# Nanobody design against a polymerase nucleotidyl transferase domain-containing protein

The target was a polymerase nucleotidyl transferase domain-containing protein from a viral metagenome.

Target sequence: METTRNKLPEKVELFFQELSEYLDKKLLYYGSVQRRDYFEGKSDIDVDIFTDNENSTITKLQHFLDKPKERFKKIIWRLNHNNQVVYGYKIYYTSPEKDFQVEFAIYNEKYKKGVLKEHLKKTVLPFYAIWLLTILKFFYYQLHLIDKSTFTYIKKLIMTHGIGLPHDDFVVLK

Starting nanobody, numbered sequentially along the chain: QVQLQESGGGLVQPGGSLRLSCAASGTISSDHPLGWYRQAPGKERELVASINGAGKTLYAESVEGRFTISRDNVKNTLYLQMNSLKPEDTAMYYCRDYRSGSWGQGTQVTVSS

Co-folded model of the target and the binder:
Amino acid sequence: METTRNKLPEKVELFFQELSEYLDKKLLYYGSVQRRDYFEGKSDIDVDIFTDNENSTITKLQHFLDKPKERFKKIIWRLNHNNQVVYGYKIYYTSPEKDFQVEFAIYNEKYKKGVLKEHLKKTVLPFYAIWLLTILKFFYYQLHLIDKSTFTYIKKLIMTHGIGLPHDDFVVLK
Amino acid sequence: QVQLQESGGGLVQPGGSLRLSCAASGTISSDHPLGWYRQAPGKERELVASINGAGKTLYAESVEGRFTISRDNVKNTLYLQMNSLKPEDTAMYYCRDYRSGSWGQGTQVTVSS
Repeated sequence: METTRNKLPEKVELFFQELSEYLDKKLLYYGSVQRRDYFEGKSDIDVDIFTDNENSTITKLQHFLDKPKERFKKIIWRLNHNNQVVYGYKIYYTSPEKDFQVEFAIYNEKYKKGVLKEHLKKTVLPFYAIWLLTILKFFYYQLHLIDKSTFTYIKKLIMTHGIGLPHDDFVVLK
Repeated sequence: QVQLQESGGGLVQPGGSLRLSCAASGTISSDHPLGWYRQAPGKERELVASINGAGKTLYAESVEGRFTISRDNVKNTLYLQMNSLKPEDTAMYYCRDYRSGSWGQGTQVTVSS
């Protein structure tokens, strides 16, 4: 989705607007930023970028973020819905003020249809899953009542076993 | 908001040189890249050159070796030195800092014999 369903702070919107112009690429948002369980400043913003030239796009993104190329992780991903093998690159970015964080994923255009279909499953969740995730995030981010390992485990349970979402298999290269 | 004003464009012969200037109304960004973009008639706007806060430069393949981006933090000015100009470099040139908000008027560069 080329826009976010959650309203982002103006600073964050300007960051993405300028990045999109700099790359000459559409930024496609998925995950919690498109759902009601999004916690501003706490939840990651998940972004897909599709390109005909991964090296050029990575170089521009590296330059924009001022991060070394080694921060990009090469991944192999087998899509659950069609078993297509997808190659891509990921980088996690935290703003200098640490007030927002983004996971960028870069894929070749040929994978666009398959990747977007898979990410739709993470973007559109049943209402009860959104409610459970909201409660979990409230206890973790606001009340600080659970540790990170417990948070990660319960979140995984909600996503994979509690609501039947497929488990994603990534292999990180390098 | 930082306002940027482009200047230095004009008509030159192939093989000629121009130096574009981009004067800022305040301190130019040290946290994000500054860039020169160009747009030829009927084409999309493209990034030509950028310089980030660490001073690292990036160039489009079509201009590498011929164009040089630089910044003067005292004068709050961004420059684009364009050498060995080709007719294909004919375009409206724009400078950009992410805080600009919108594109300015630009400066026209025309390379023709």

All structures and outcomes described here were computed predictions, not laboratory measurements.

## Trial 1: Y98E

Y98E was predicted to be severely damaging, so the starting design remained the reference. Tyr98, in the binder's CDR3, had packed against target Glu18, and the variant could not be placed reliably. Glutamate probably both removed aromatic packing and brought a repelling charge to an acidic helix.

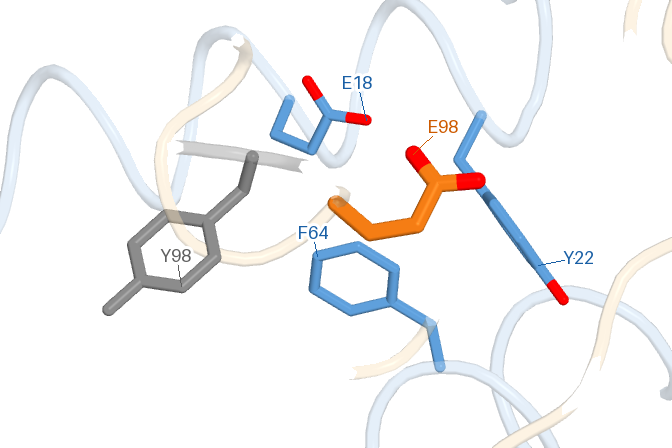
Y98E overlaid on the reference pose, with the old side chain gray, the new one orange, and target Glu18, Tyr22 and Phe64 blue. In every panel, a dashed line is a polar contact in that particular model; the text goes by what most predictions agree on, which may be fewer bonds.

## Trial 2: D31K+P33V

The modelled interface improved with D31K+P33V, which became the reference. In CDR1, Val33 lay against target Tyr22 and Phe64, as proline had. Binder Lys31 grazed target Pro96, whereas aspartate had lacked a steady partner. Branched valine may have suited the aromatic patch better, but neither mutation was tested alone.

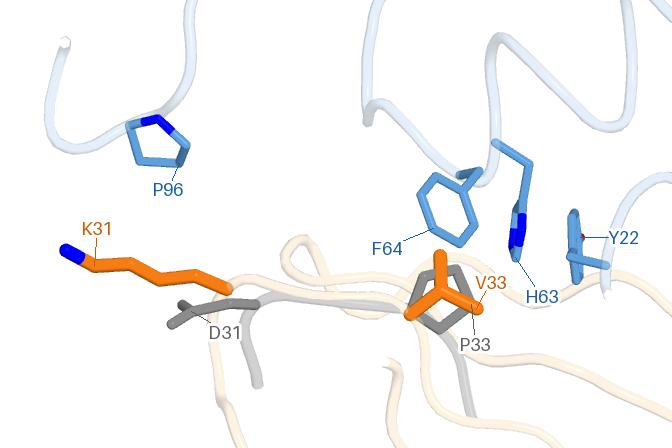
D31K+P33V with target Tyr22, His63, Phe64 and Pro96.

## Trial 3: S50L+R99P

S50L+R99P was expected to hurt badly and was dropped. Ser50, in CDR2, had hydrogen-bonded to target Tyr22 and His63, while binder Arg99 had only brushed target Glu18. No dependable pose emerged. Leucine's lack of a hydroxyl or proline's constraint on the CDR3 backbone could each have been responsible.

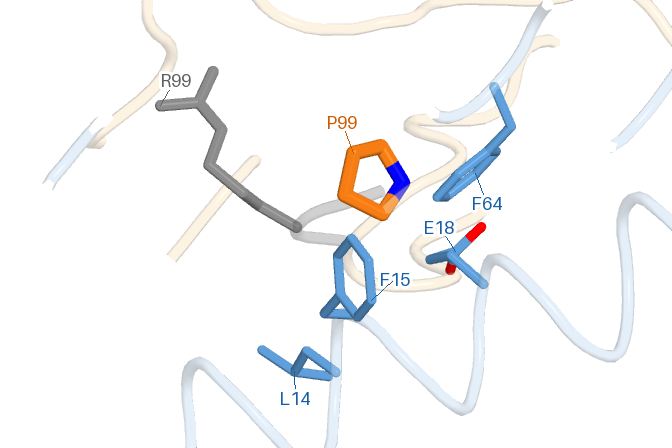
R99P overlaid on the reference pose, with target Leu14, Phe15 and Glu18.

## Trial 4: R96Q+D97N

With R96Q+D97N the modelled interface deteriorated sharply, and the reference stood. Binder Arg96 had formed a salt bridge with target Glu21, while its neighbor Asp97 had scarcely reached target Glu18. The variant's placement was uncertain, plausibly because neutral glutamine could not replace that charge pairing, although D97N may have contributed.

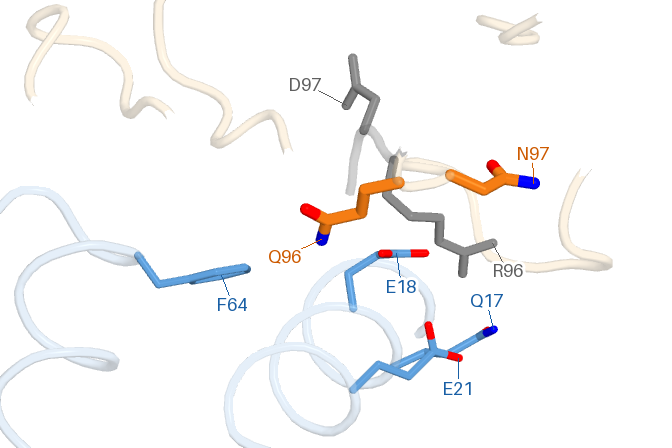
R96Q+D97N overlaid on the reference pose, with target Gln17, Glu18 and Glu21.

## Trial 5: A54S

A54S was predicted to be advantageous and was carried forward. In CDR2, Ala54 had made only glancing contact with target Asp66, but serine hydrogen-bonded to it through both backbone and side chain. A small hydroxyl donor suits a carboxylate, and these bonds probably explained the gain.

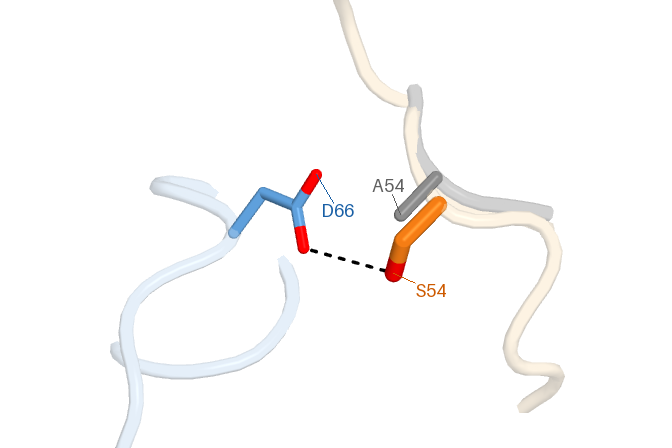
A54S with target Asp66.

## Trial 6: I28T+S30K

I28T+S30K was expected to hurt and was not kept. Neither CDR1 position held a steady target contact before or after. Elsewhere, binder Trp103 lost its packing against target Glu21, while binder Tyr98 gained packing against target Tyr22. The contacts offered no clear explanation.

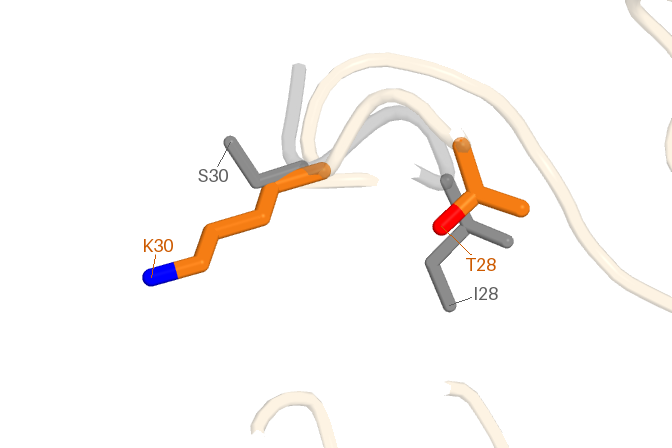
I28T+S30K, with no target residue near enough to draw.

## Trial 7: S100E+G101K

S100E+G101K was predicted to be tolerated, without displacing the reference. Binder position 100 stayed out of steady contact. Where glycine had skimmed target Leu14 and Gln17, binder Lys101 packed against the former and made a backbone hydrogen bond to the latter. Binder Arg96 lost a salt bridge to target Glu18, perhaps offsetting these gains.

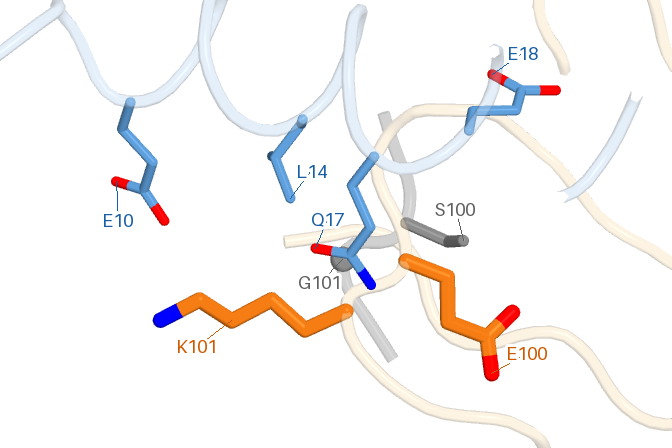
S100E+G101K with target Glu10, Leu14, Gln17 and Glu18.

## Trial 8: N52Q+G53K

The modelled interface deteriorated greatly under N52Q+G53K, which was discarded. Binder Asn52 had hydrogen-bonded to target Asp66 and the backbone of target His63, packing against both, while binder Gly53 had just reached the aspartate. The variant had no reliable pose. Longer glutamine may have misplaced the amide, or lysine may have strained the loop.

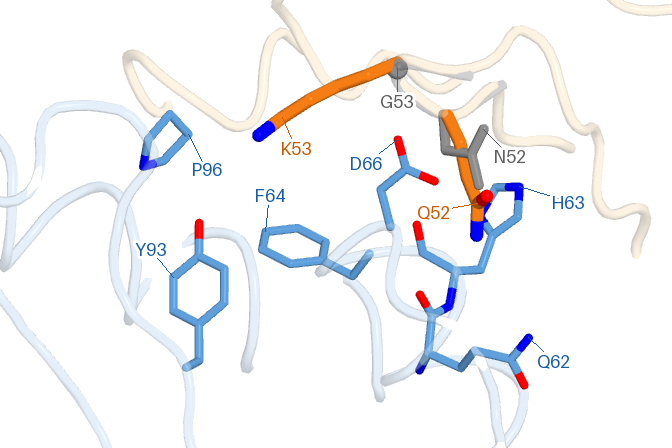
N52Q+G53K overlaid on the reference pose, with target His63, Phe64 and Asp66.

## Trial 9: Y98R

Y98R was predicted to be highly damaging, leaving the reference unchanged. Binder Tyr98 had rested against target Phe15 and Glu18, and with arginine the complex could not be modelled confidently. Both charges had now failed here, suggesting that tyrosine's shape and packing mattered more than complementing the nearby acid.

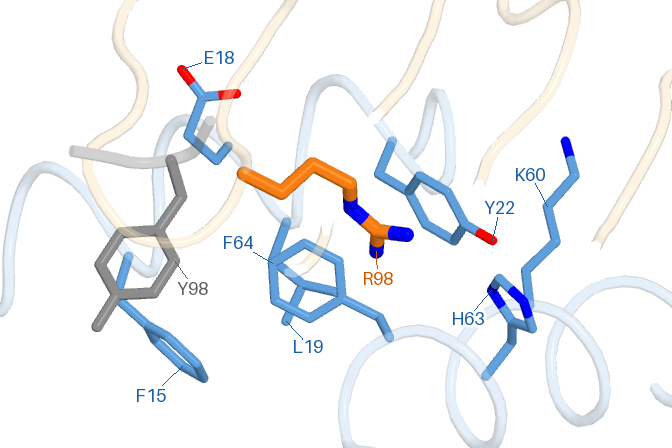
Y98R overlaid on the reference pose, with target Phe15, Glu18 and Tyr22.

## Trial 10: R96F+Y98T

R96F+Y98T was expected to hurt severely and was set aside. In this reference, binder Arg96 had salt bridges to target Glu18 and Glu21, and binder Tyr98 lay against target Phe15 and Glu18. No credible placement remained, probably because phenylalanine supplied no charge, threonine offered too little surface, or both.

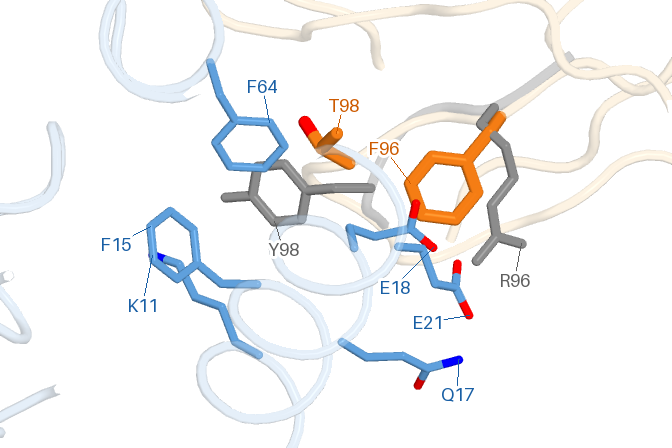
R96F+Y98T overlaid on the reference pose, with target Phe15, Glu18 and Glu21.

## Trial 11: L58F

L58F made the modelled interface deteriorate steeply and was rejected. Leu58, in CDR2, had packed against target Lys60 and His63, whereas the variant's pose was uncertain. Since phenylalanine is also hydrophobic, its larger, rigid ring was the likely problem.

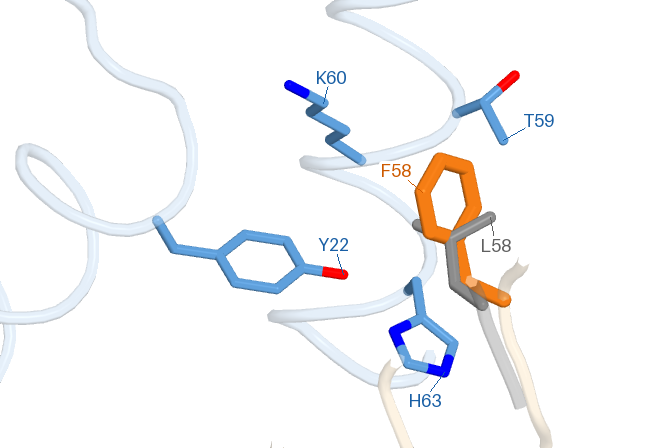
L58F with target Tyr22, Thr59, Lys60 and His63.

## Trial 12: K56G+G101K

K56G+G101K was expected to help and became the reference. Binder position 56 only grazed target His63 with either residue, but binder Lys101 packed against target Gln17 and Glu21, offering a long side chain where glycine had none.

The pose shifted. Binder His32, Leu58 and Tyr98 gained packing against target Glu18, Thr59 and Glu21, respectively, and framework Glu44 was no longer near the like charge of target Asp24. In exchange, binder Leu47 left target Tyr22, and binder Arg96 lost its bridge to target Glu18. The benefit may have come from this rearrangement. It could not be assigned to either mutation, particularly as G101K had brought no gain alongside S100E.

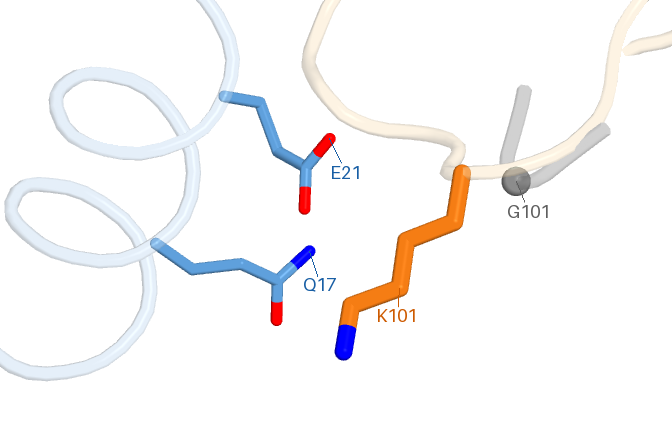
G101K with target Gln17 and Glu21, the earlier binder overlaid on the new pose.

## Trial 13: G53S+S100E

The modelled interface held roughly level with G53S+S100E, and the reference was retained. Binder Ser53 skimmed target Asp66 as glycine had, and position 100 still had no steady partner. Binder His32 gained packing against target Phe15 and Phe64, and binder Lys101 a salt bridge to target Glu21. The loss of binder Ser54's backbone bond to target Asp66 may have balanced these.

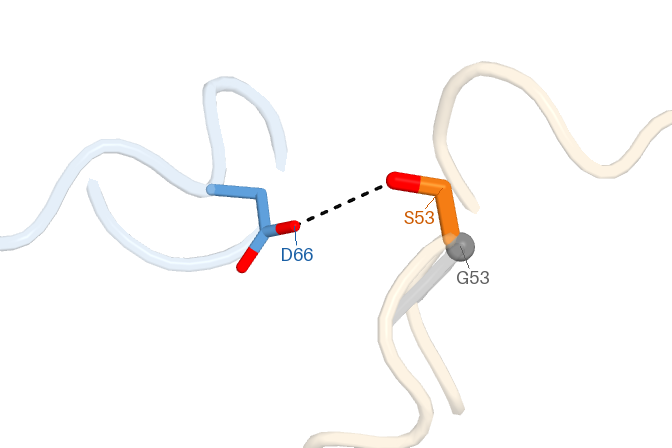
G53S with target Asp66.

## Trial 14: S29I+S30K

S29I+S30K was predicted to be tolerated but was not adopted. Neither CDR1 position engaged the target steadily in either design, which probably explained the indifference. Other contacts were traded, with binder Val33 replacing His32 against target Glu18, for example.

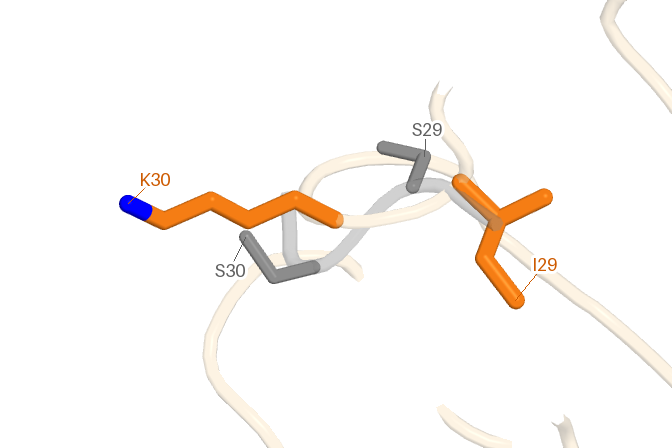
S29I+S30K, with no target residue within drawing range.

## Trial 15: V33A+T57D

V33A+T57D was predicted to be damaging and was dropped. Binder Val33 had packed against target Tyr22, His63 and Phe64, of which alanine retained only Phe64. Binder position 57 stayed in marginal contact with target His63. The pose shifted, returning framework Glu44 to the vicinity of target Asp24. An underfilled aromatic patch was a plausible cause, though the added aspartate could not be excluded.

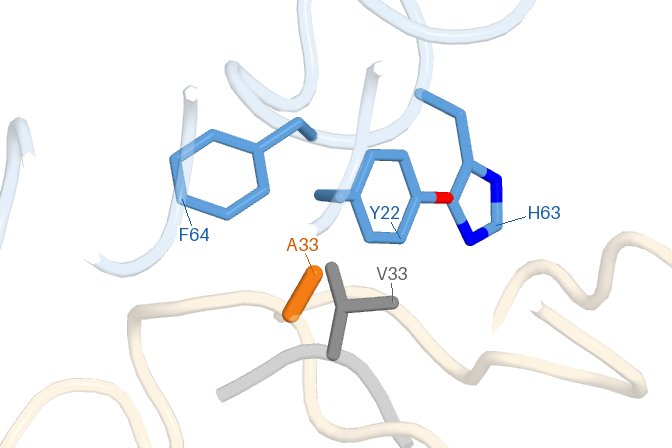
V33A with target Tyr22, His63 and Phe64.

## Trial 16: N52F+R96Y

N52F+R96Y was expected to hurt greatly, so the reference stayed. Binder Asn52 had hydrogen-bonded to target His63 and Asp66, and binder Arg96 had paired with target Glu21. The variant could not be positioned with confidence, presumably because the bulky rings were poor substitutes for the compact amide, the positive charge, or both.

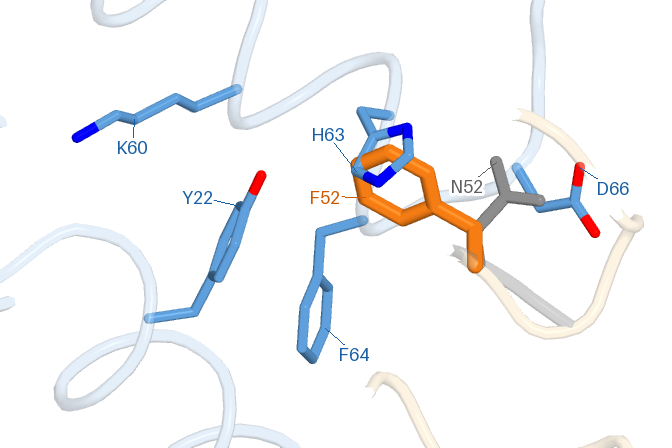
N52F overlaid on the reference pose, with target His63, Phe64 and Asp66.

## Trial 17: N52Q+Y98F

With N52Q+Y98F the modelled interface deteriorated severely, and neither mutation was kept. Binder Asn52 had bonded to target His63 and Asp66, while binder Tyr98 had lain against target Glu18, Glu21 and Tyr22. Although both changes were conservative, no trustworthy pose remained. N52Q had also featured in trial 8, making it a suspect, but the missing tyrosine hydroxyl could have mattered too.

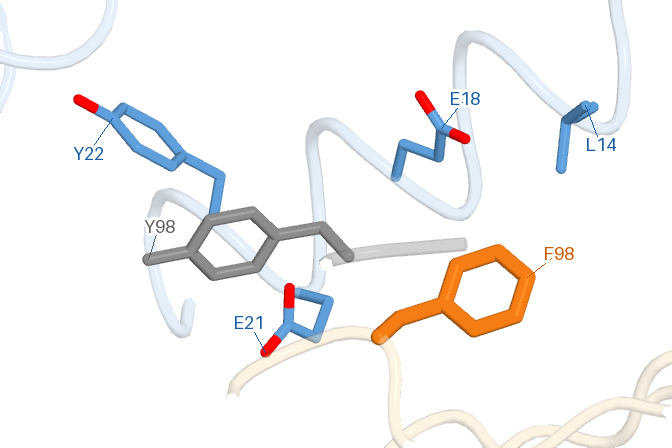
Y98F with target Leu14, Glu18, Glu21 and Tyr22.

## Trial 18: S50Y+L58F

S50Y+L58F was predicted to be very damaging and was discarded. Binder Ser50 had hydrogen-bonded to target Tyr22 and His63, and binder Leu58 had packed against target Thr59, Lys60 and His63. Crowding may have explained the lack of a reliable pose. L58F alone had already fared very poorly, so the effect of S50Y remained unknown.

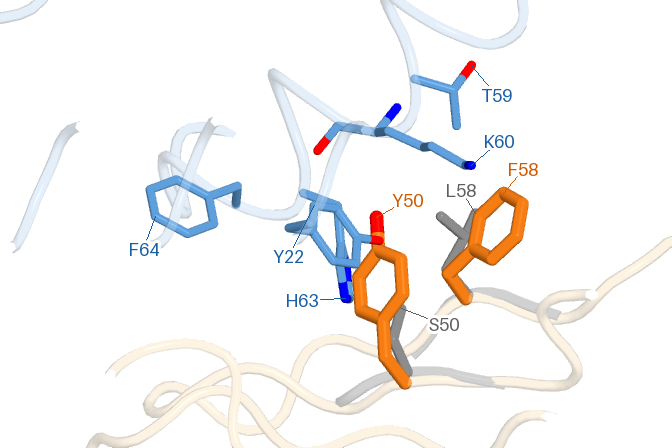
S50Y+L58F overlaid on the reference pose, with target Tyr22, Thr59, Lys60 and His63.

## The final design and what the target favored

The best design came from trial 12 and carried D31K+P33V+A54S+K56G+G101K. Its modelled interface was greatly improved over the start and was predicted with moderate confidence.

Final sequence: QVQLQESGGGLVQPGGSLRLSCAASGTISSKHVLGWYRQAPGKERELVASINGSGGTLYAESVEGRFTISRDNVKNTLYLQMNSLKPEDTAMYYCRDYRSKSWGQGTQVTVSS

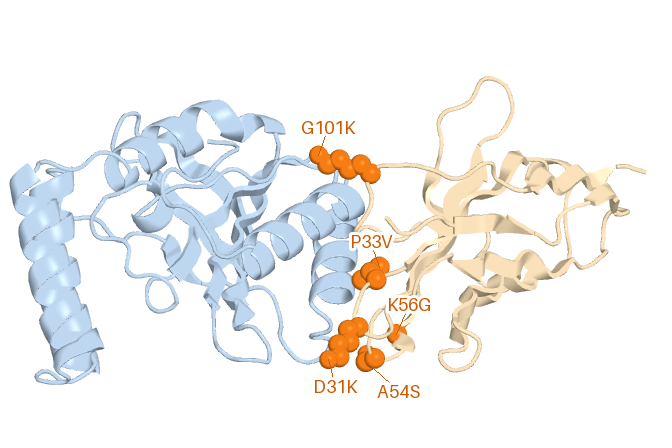
The final complex, with the target pale blue, the binder pale orange and side chains differing from the start as orange spheres.

Around target Tyr22, His63, Phe64 and Asp66, the predictions favored compact binder side chains. Binder Ser50, Asn52 and Ser54 supplied hydrogen bonds, with A54S the only gain traced to a single mutation. Binder Val33 supplied aliphatic packing against the aromatic residues, as binder Leu58 did against target Thr59, Lys60 and His63.

Along the target helix bearing Gln17, Glu18 and Glu21, the predictions favored binder Arg96 for a salt bridge and Tyr98 for broad packing, with further contacts from binder His32, Arg99 and Lys101. Binder positions 29, 30 and 100 accepted changes in some combinations, without predicted benefit.

The clearest changes to avoid in the binder were a charged residue at 98 and phenylalanine at 58. On the weaker evidence of paired mutations, the predictions also disfavored enlarging Ser50 or Asn52, shrinking Val33 and removing the positive charge at 96.